The target is small ribosomal subunit protein uS15 from the Terrabacteria group: MALSKELKAQLVQEFGKNAKDTGSTTVQIAILTKEIDQLNAHLAKNIHDFHSSRSLLIKVGQRRSLINYLKKNDVAAYEEVANKLGFRR

The starting binder is a nanobody: QVQLQESGGGLEQPGGSLRLSCATSGVIADNYIMGWYRQAPGKQRELVATFTFSGSEYYADFVEGRFTISRDNAKNTVYLQMNGLRPEDTAVYYCHALVISLERNRTSHYWGQGTQVTVSS

Computed backbone of the complex, before any changes:
Amino acid sequence: MALSKELKAQLVQEFGKNAKDTGSTTVQIAILTKEIDQLNAHLAKNIHDFHSSRSLLIKVGQRRSLINYLKKNDVAAYEEVANKLGFRR
Amino acid sequence: QVQLQESGGGLEQPGGSLRLSCATSGVIADNYIMGWYRQAPGKQRELVATFTFSGSEYYADFVEGRFTISRDNAKNTVYLQMNGLRPEDTAVYYCHALVISLERNRTSHYWGQGTQVTVSS
């Protein structure tokens, strides 16, 4: 299920307060994180759904690319996003 | 290879409590989630509770607030606290891991051997 417009707007407000490129990157990371969670919940109930499993893999990869960009270009923003979104070691 | 070992099952009365544990080993650290499933005789395996990649929790509707999933990362252990047990909770409970490998472009599912939970009047 795609994120609601209201949830996306909340994420833009919460994560979009940094420098424009960094803020845009943090917003995209937050959106992908919520989409990954929704897809995770769907796949948990539909464990053999290959299309959902494939979509999950793609989104995790997309988020990793954005996270790596943030680590290189704004470590402080990365640490804040990781803290707010609860990334584990 | 990922290995999962459940424990804590047993016989309980309606309204009672049990705490299930799942010890993990061999997990490659950064792209996995853990959860609990159950299977009653003659039924399909069904989700009970799972973590998401962000660390949030998701529960099947039948849980109705009675069960809580938790974890202790220092011990590599995931728990399921089961309160308010009912006879229909009788099943084999399985620990599950979903592991994502971007390097191998695939997802993998791992299961424990299961632990029996029996709730009888």

The site lies mostly on helices. Target D37 and N40 offer polar groups, A41, L43, A44 and the loop residue I47 form a nonpolar patch, and L56, L57 and V60 form another beside R63 and R64. The binder initially meets D37 and N40 mainly with CDR2, I47 with framework and CDR3 residues, and the V60 region with CDR3.

Every structure and outcome here is computed, not measured. Numbering is sequential along each chain rather than by an antibody scheme. Mutations are always in the binder, and each mutant is made from and compared with the template, the best design so far.

Does the N31Y/Y58F/L98N/L102W mutant bind the target more tightly than the template?

Prediction: No, binding is far weaker. The mutant has no reliable pose, so its contacts cannot be read. In the template, binder Y58 hydrogen-bonds to target K45, which phenylalanine cannot do, and binder L102 rests on target V60, G61 and R64. Binder N31 and L98 only graze the target. No single mutation can be blamed.

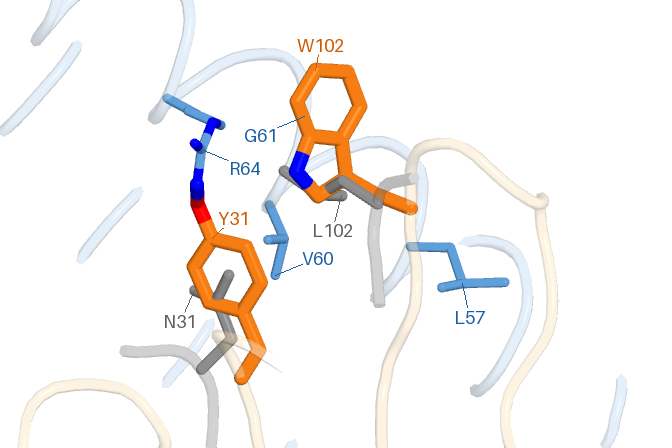
L102W and N31Y near target L57, V60, G61 and R64, with old side chains gray, new ones orange and target residues blue. The close-ups each come from a single predicted structure, whose polar contacts are dashed; only those that persist from model to model count as bonds in the text.

Does I33V/F53S help or hurt?

Prediction: It helps, and this mutant becomes the template. In CDR1, residue 33 moves from target N40 to the nonpolar L43 and A44. In CDR2, S53 gives up the phenylalanine's packing on target I36 and L56. Binder S54 gains a hydrogen bond to target N40, and binder T50 replaces Y37 in bonding to the target's A44 backbone. The smaller side chains may let the loops settle closer.

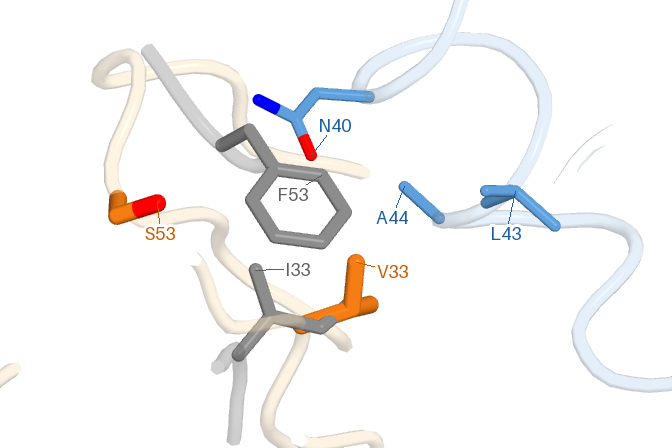
I33V and F53S near target N40, L43 and A44, with the old binder laid onto the new pose.

What does S56R/L102R do to affinity?

Prediction: It reduces it sharply. Binder residue 56 trades contact with target A41 for a salt bridge to D37. At the CDR3 tip, however, R102 loses the leucine's contact with target V60 and brings a positive charge close to R64. That repulsion plausibly outweighs the new bridge.

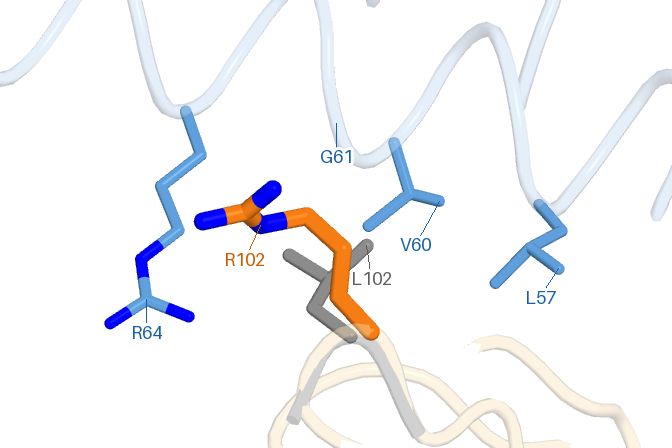
L102R beside target L57, V60, G61 and R64.

After S56G/T107V, how well does the binder bind?

Prediction: Probably better than before, so both mutations are carried forward. Binder G56 gives up the serine's contact with target A41. In CDR3, V107 still touches target S53 and adds L57. Replacing a hydroxyl with a methyl should suit a leucine neighbour, though the two mutations are not tested apart.

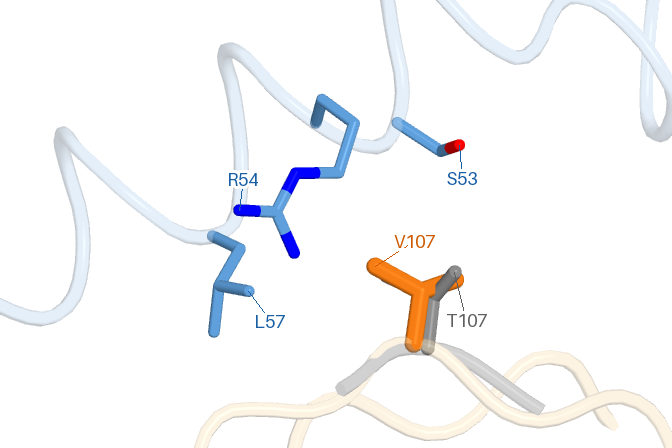
T107V beside target S53, R54 and L57.

What is the binding consequence of N31D/S54W?

Prediction: Greatly reduced binding. Binder N31 loses its hydrogen bond to target N40 and its contact with V60, while the aspartate pairs with R63 and R64. Binder W54 reaches target I36, R63 and F87 and still bonds to D37, but not N40. The pose shifts, and attractive new contacts apparently fail to repay the disruption.

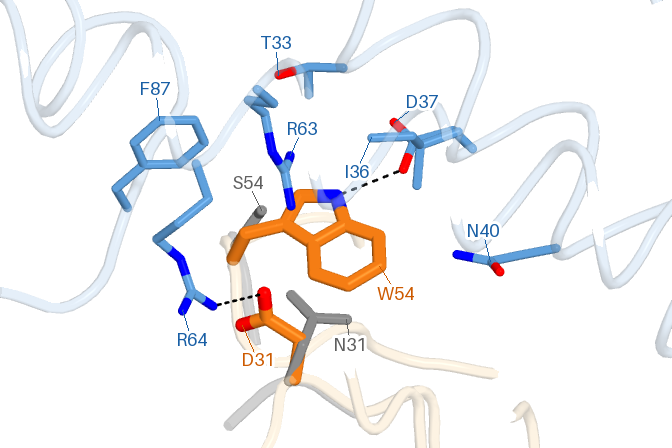
S54W and N31D near target D37, N40, R63, R64 and F87, with the old binder laid onto the new pose.

Is S54L/Y58R a tighter binder than the template?

Prediction: No, it is much weaker. Binder residue 54 loses its hydrogen bonds to target D37 and N40, meeting F87 and the R88 backbone instead. Binder residue 58 leaves target K45 and pairs with D37, but lies near the like-charged K34. The pose shifts and binder D30 loses its salt bridge to target R64, which may contribute.

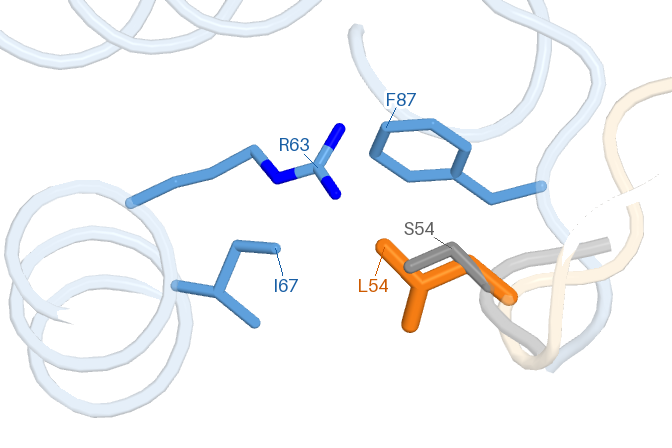
S54L near target R63, I67 and F87, with the old binder laid onto the new pose.

Is S54L/G56I a help or a hindrance?

Prediction: A serious hindrance. Binder L54 and I56 both lie against target D37, where the serine offered hydrogen bonds and the glycine made no lasting contact. Crowding a carboxylate with two nonpolar side chains may be costly in this arrangement.

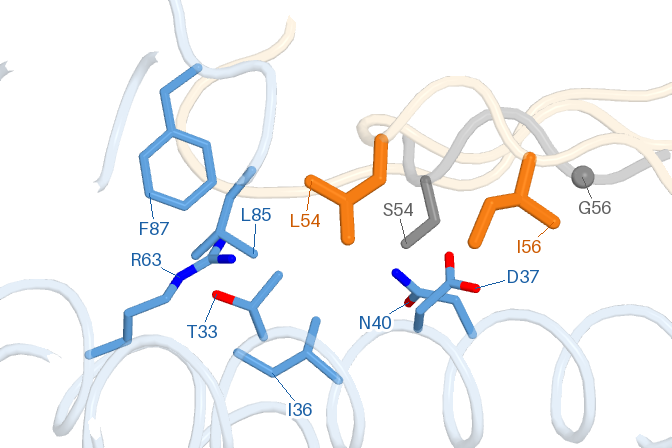
S54L and G56I near target I36, D37, N40 and F87.

How does T50V/S53G affect affinity?

Prediction: It lowers it. Binder V50 still touches target A44 but lacks the hydroxyl that bonded to its backbone, and binder Y37 takes over that bond. Residue 53 of the binder makes little contact as serine or glycine. The pose shifts and binder N31 loses its bond to target N40, so the cost may be indirect.

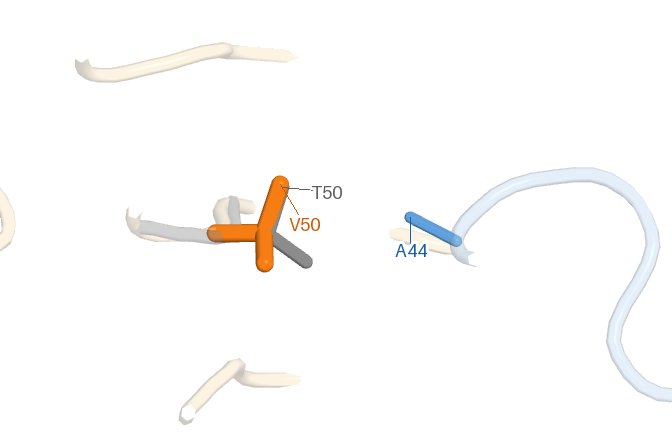
T50V beside target A44, with the old binder laid onto the new pose.

How well does the binder do with T50F/S53T?

Prediction: Probably far less well than before. Binder F50 covers target A41 and A44, again leaving the backbone bond to binder Y37, while T53 only brushes target G86. Binder V33 is displaced from target L43 and A44. The ring may be too bulky here, though the contacts do not establish that.

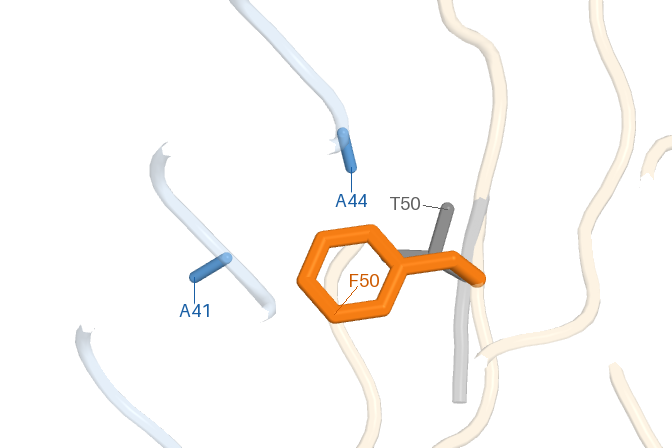
T50F beside target A41 and A44.

What does V33I/I100V mean for binding?

Prediction: Essentially unaltered binding, and the template stays. Binder I33 keeps target L43 and A44 and adds N40. In CDR3, V100 keeps target L56 and L57 and adds V60, while binder V107 loses L57. Both positions seem tolerant of small changes in nonpolar size.

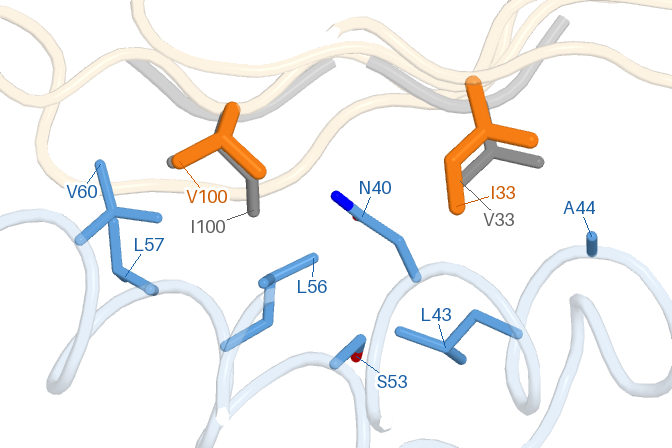
I100V and V33I near target N40, L43, A44, L56, L57 and V60.

Does D30Y/Y58T bind more tightly than the template?

Prediction: No, binding is far weaker. In CDR1, Y30 rests against target R64 but cannot form the aspartate's salt bridge. The short T58 loses the tyrosine's contact with target K45 and finds no replacement. Either loss could matter.

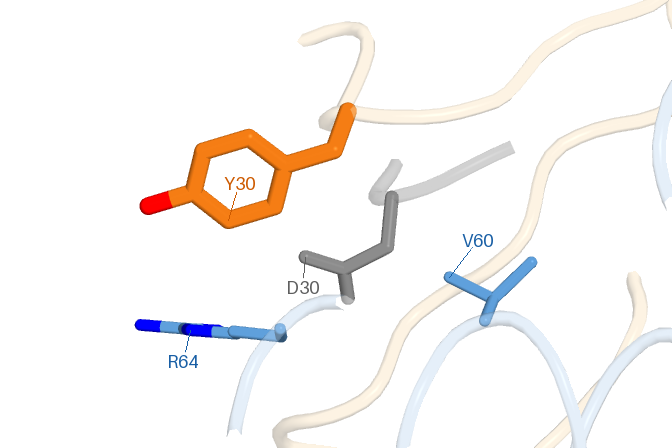
D30Y beside target V60 and R64.

Does I100D/R106T help or hurt?

Prediction: It hurts. The binder adopts a different pose, in which D100 pairs with target R54 and keeps L57 but loses L56. Binder residue 106 is peripheral before and after. A charge probably suits this leucine patch less well than isoleucine does.

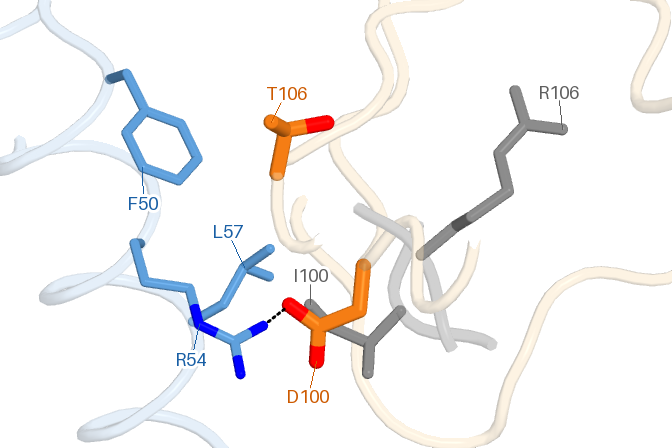
I100D and R106T near target F50, R54 and L57, with the old binder laid onto the new pose.

What does S54R/I100L do to affinity?

Prediction: It leaves it about the same, so neither mutation is kept. Binder R54 replaces the serine's hydrogen bonds with a salt bridge to target D37 and a bond to the L85 backbone. Binder L100 keeps target L56 and L57 and adds V60. Each new residue appears to fill its predecessor's role.

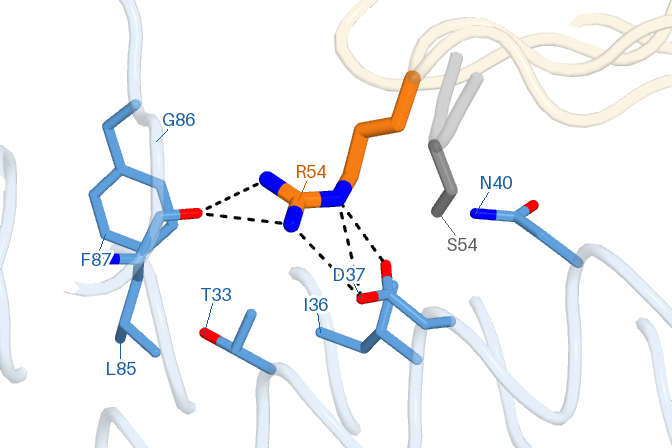
S54R near target D37, N40, L85 and F87.

After D30Q/S101G, how well does the binder bind?

Prediction: Probably much less well. Neutral Q30 loses the salt bridge to target R64 and makes no stable contact. Binder residue 101 only skims target L57 either way. The lost charge pair is the likelier cause, although glycine could also loosen CDR3.

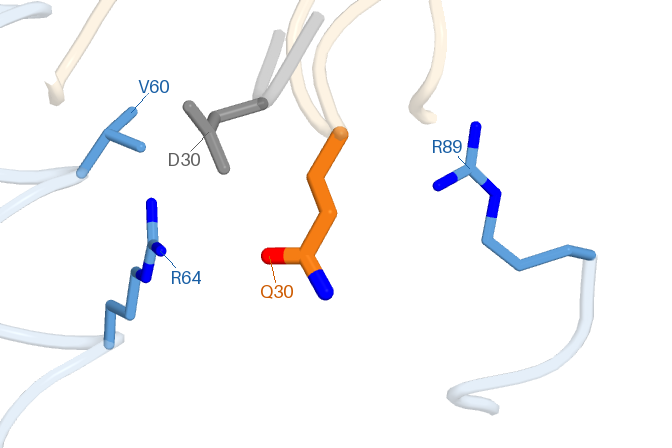
D30Q near target V60, R64 and R89.

What is the binding consequence of S54L/G56I/Y58R/I100V?

Prediction: Enhanced binding, making this the new template. Binder L54 leaves target D37 and N40 for the aromatic F87, I56 gains contact with D37, and R58 moves from K45 to A41. Binder V100 adds target V60 to L56 and L57, and binder Y37 takes over from T50 at the target's A44 backbone.

All four mutations appear earlier without a predicted gain. Here L54 finds a nonpolar partner, unlike in S54L/G56I, and R58 avoids target K34, unlike in S54L/Y58R. The benefit seems to depend on the combination.

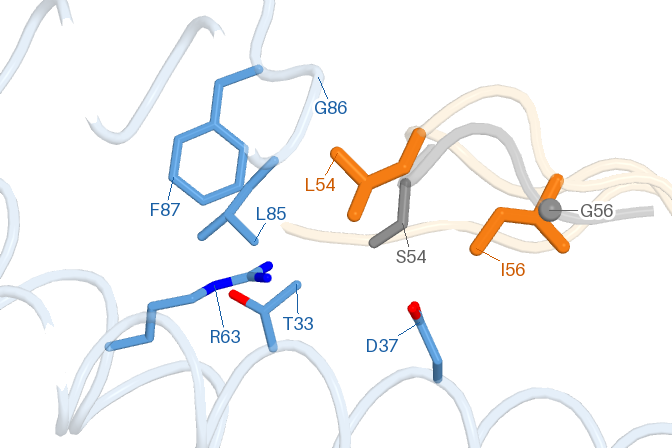
S54L and G56I near target D37, R63 and F87, with the old binder laid onto the new pose.

Does D30Y/T52Q/S101F/H109L bind more tightly than the template?

Prediction: No, it is far weaker. Binder Y30 again trades the salt bridge with target R64 for simple packing. Binder Q52 gains a hydrogen bond to target D37, F101 remains marginal, and L109 adds target A44 to the histidine's I47 contact. The pose shifts, binder Y37 loses its hold on target A44 and I47, and binder R58 approaches target K34. Several of these changes may contribute.

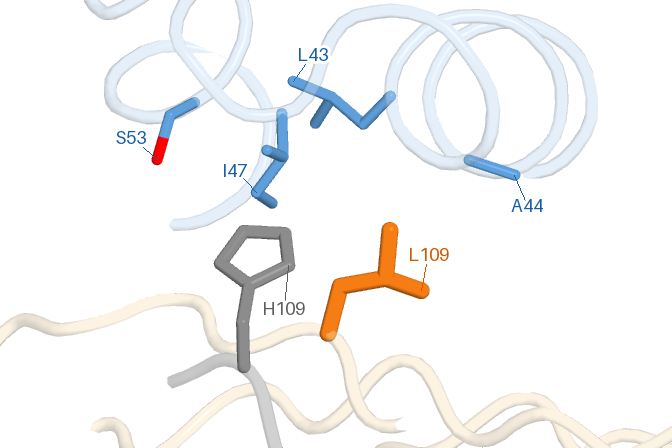
H109L near target L43, A44, I47 and S53.

The best design overall carries I33V/F53S/S54L/S56I/Y58R/I100V/T107V relative to the start. It has a confidently modelled interface and is predicted to bind far better than the starting nanobody: QVQLQESGGGLEQPGGSLRLSCATSGVIADNYVMGWYRQAPGKQRELVATFTSLGIERYADFVEGRFTISRDNAKNTVYLQMNGLRPEDTAVYYCHALVVSLERNRVSHYWGQGTQVTVSS

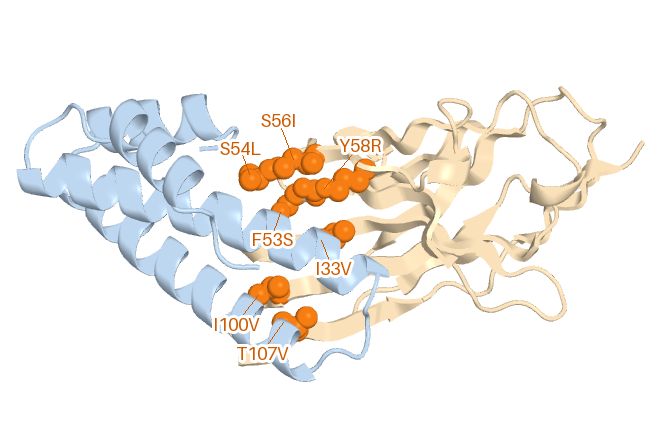
The final complex, with the target pale blue, the binder pale orange and side chains that differ from the start as orange spheres.

The predictions favor a binder that covers both nonpolar patches. Aliphatic side chains at binder positions 100, 102 and 107 suit the target surface from L56 to G61. Binder Y37, H96, H109 and W111 gather around target I47, while binder L47 and L98 cover target A44 and L43. Polar anchors accompany this packing: binder D30 pairs with target R64, N31 bonds to target N40, and a hydroxyl from binder Y37 or T50 meets the target's A44 backbone.

In CDR2, the predictions favor small polar residues at 50 and 53. Position 54 can take serine or arginine facing target D37, or leucine facing F87 when accompanied by I56, R58 and V100.

They argue against removing the negative charge at binder position 30, putting a charge at 100, placing arginine or tryptophan at 102, or bringing a positive charge near target R64 or K34. These lessons are inferences from combined mutations, and a new salt bridge alone does not ensure better predicted binding.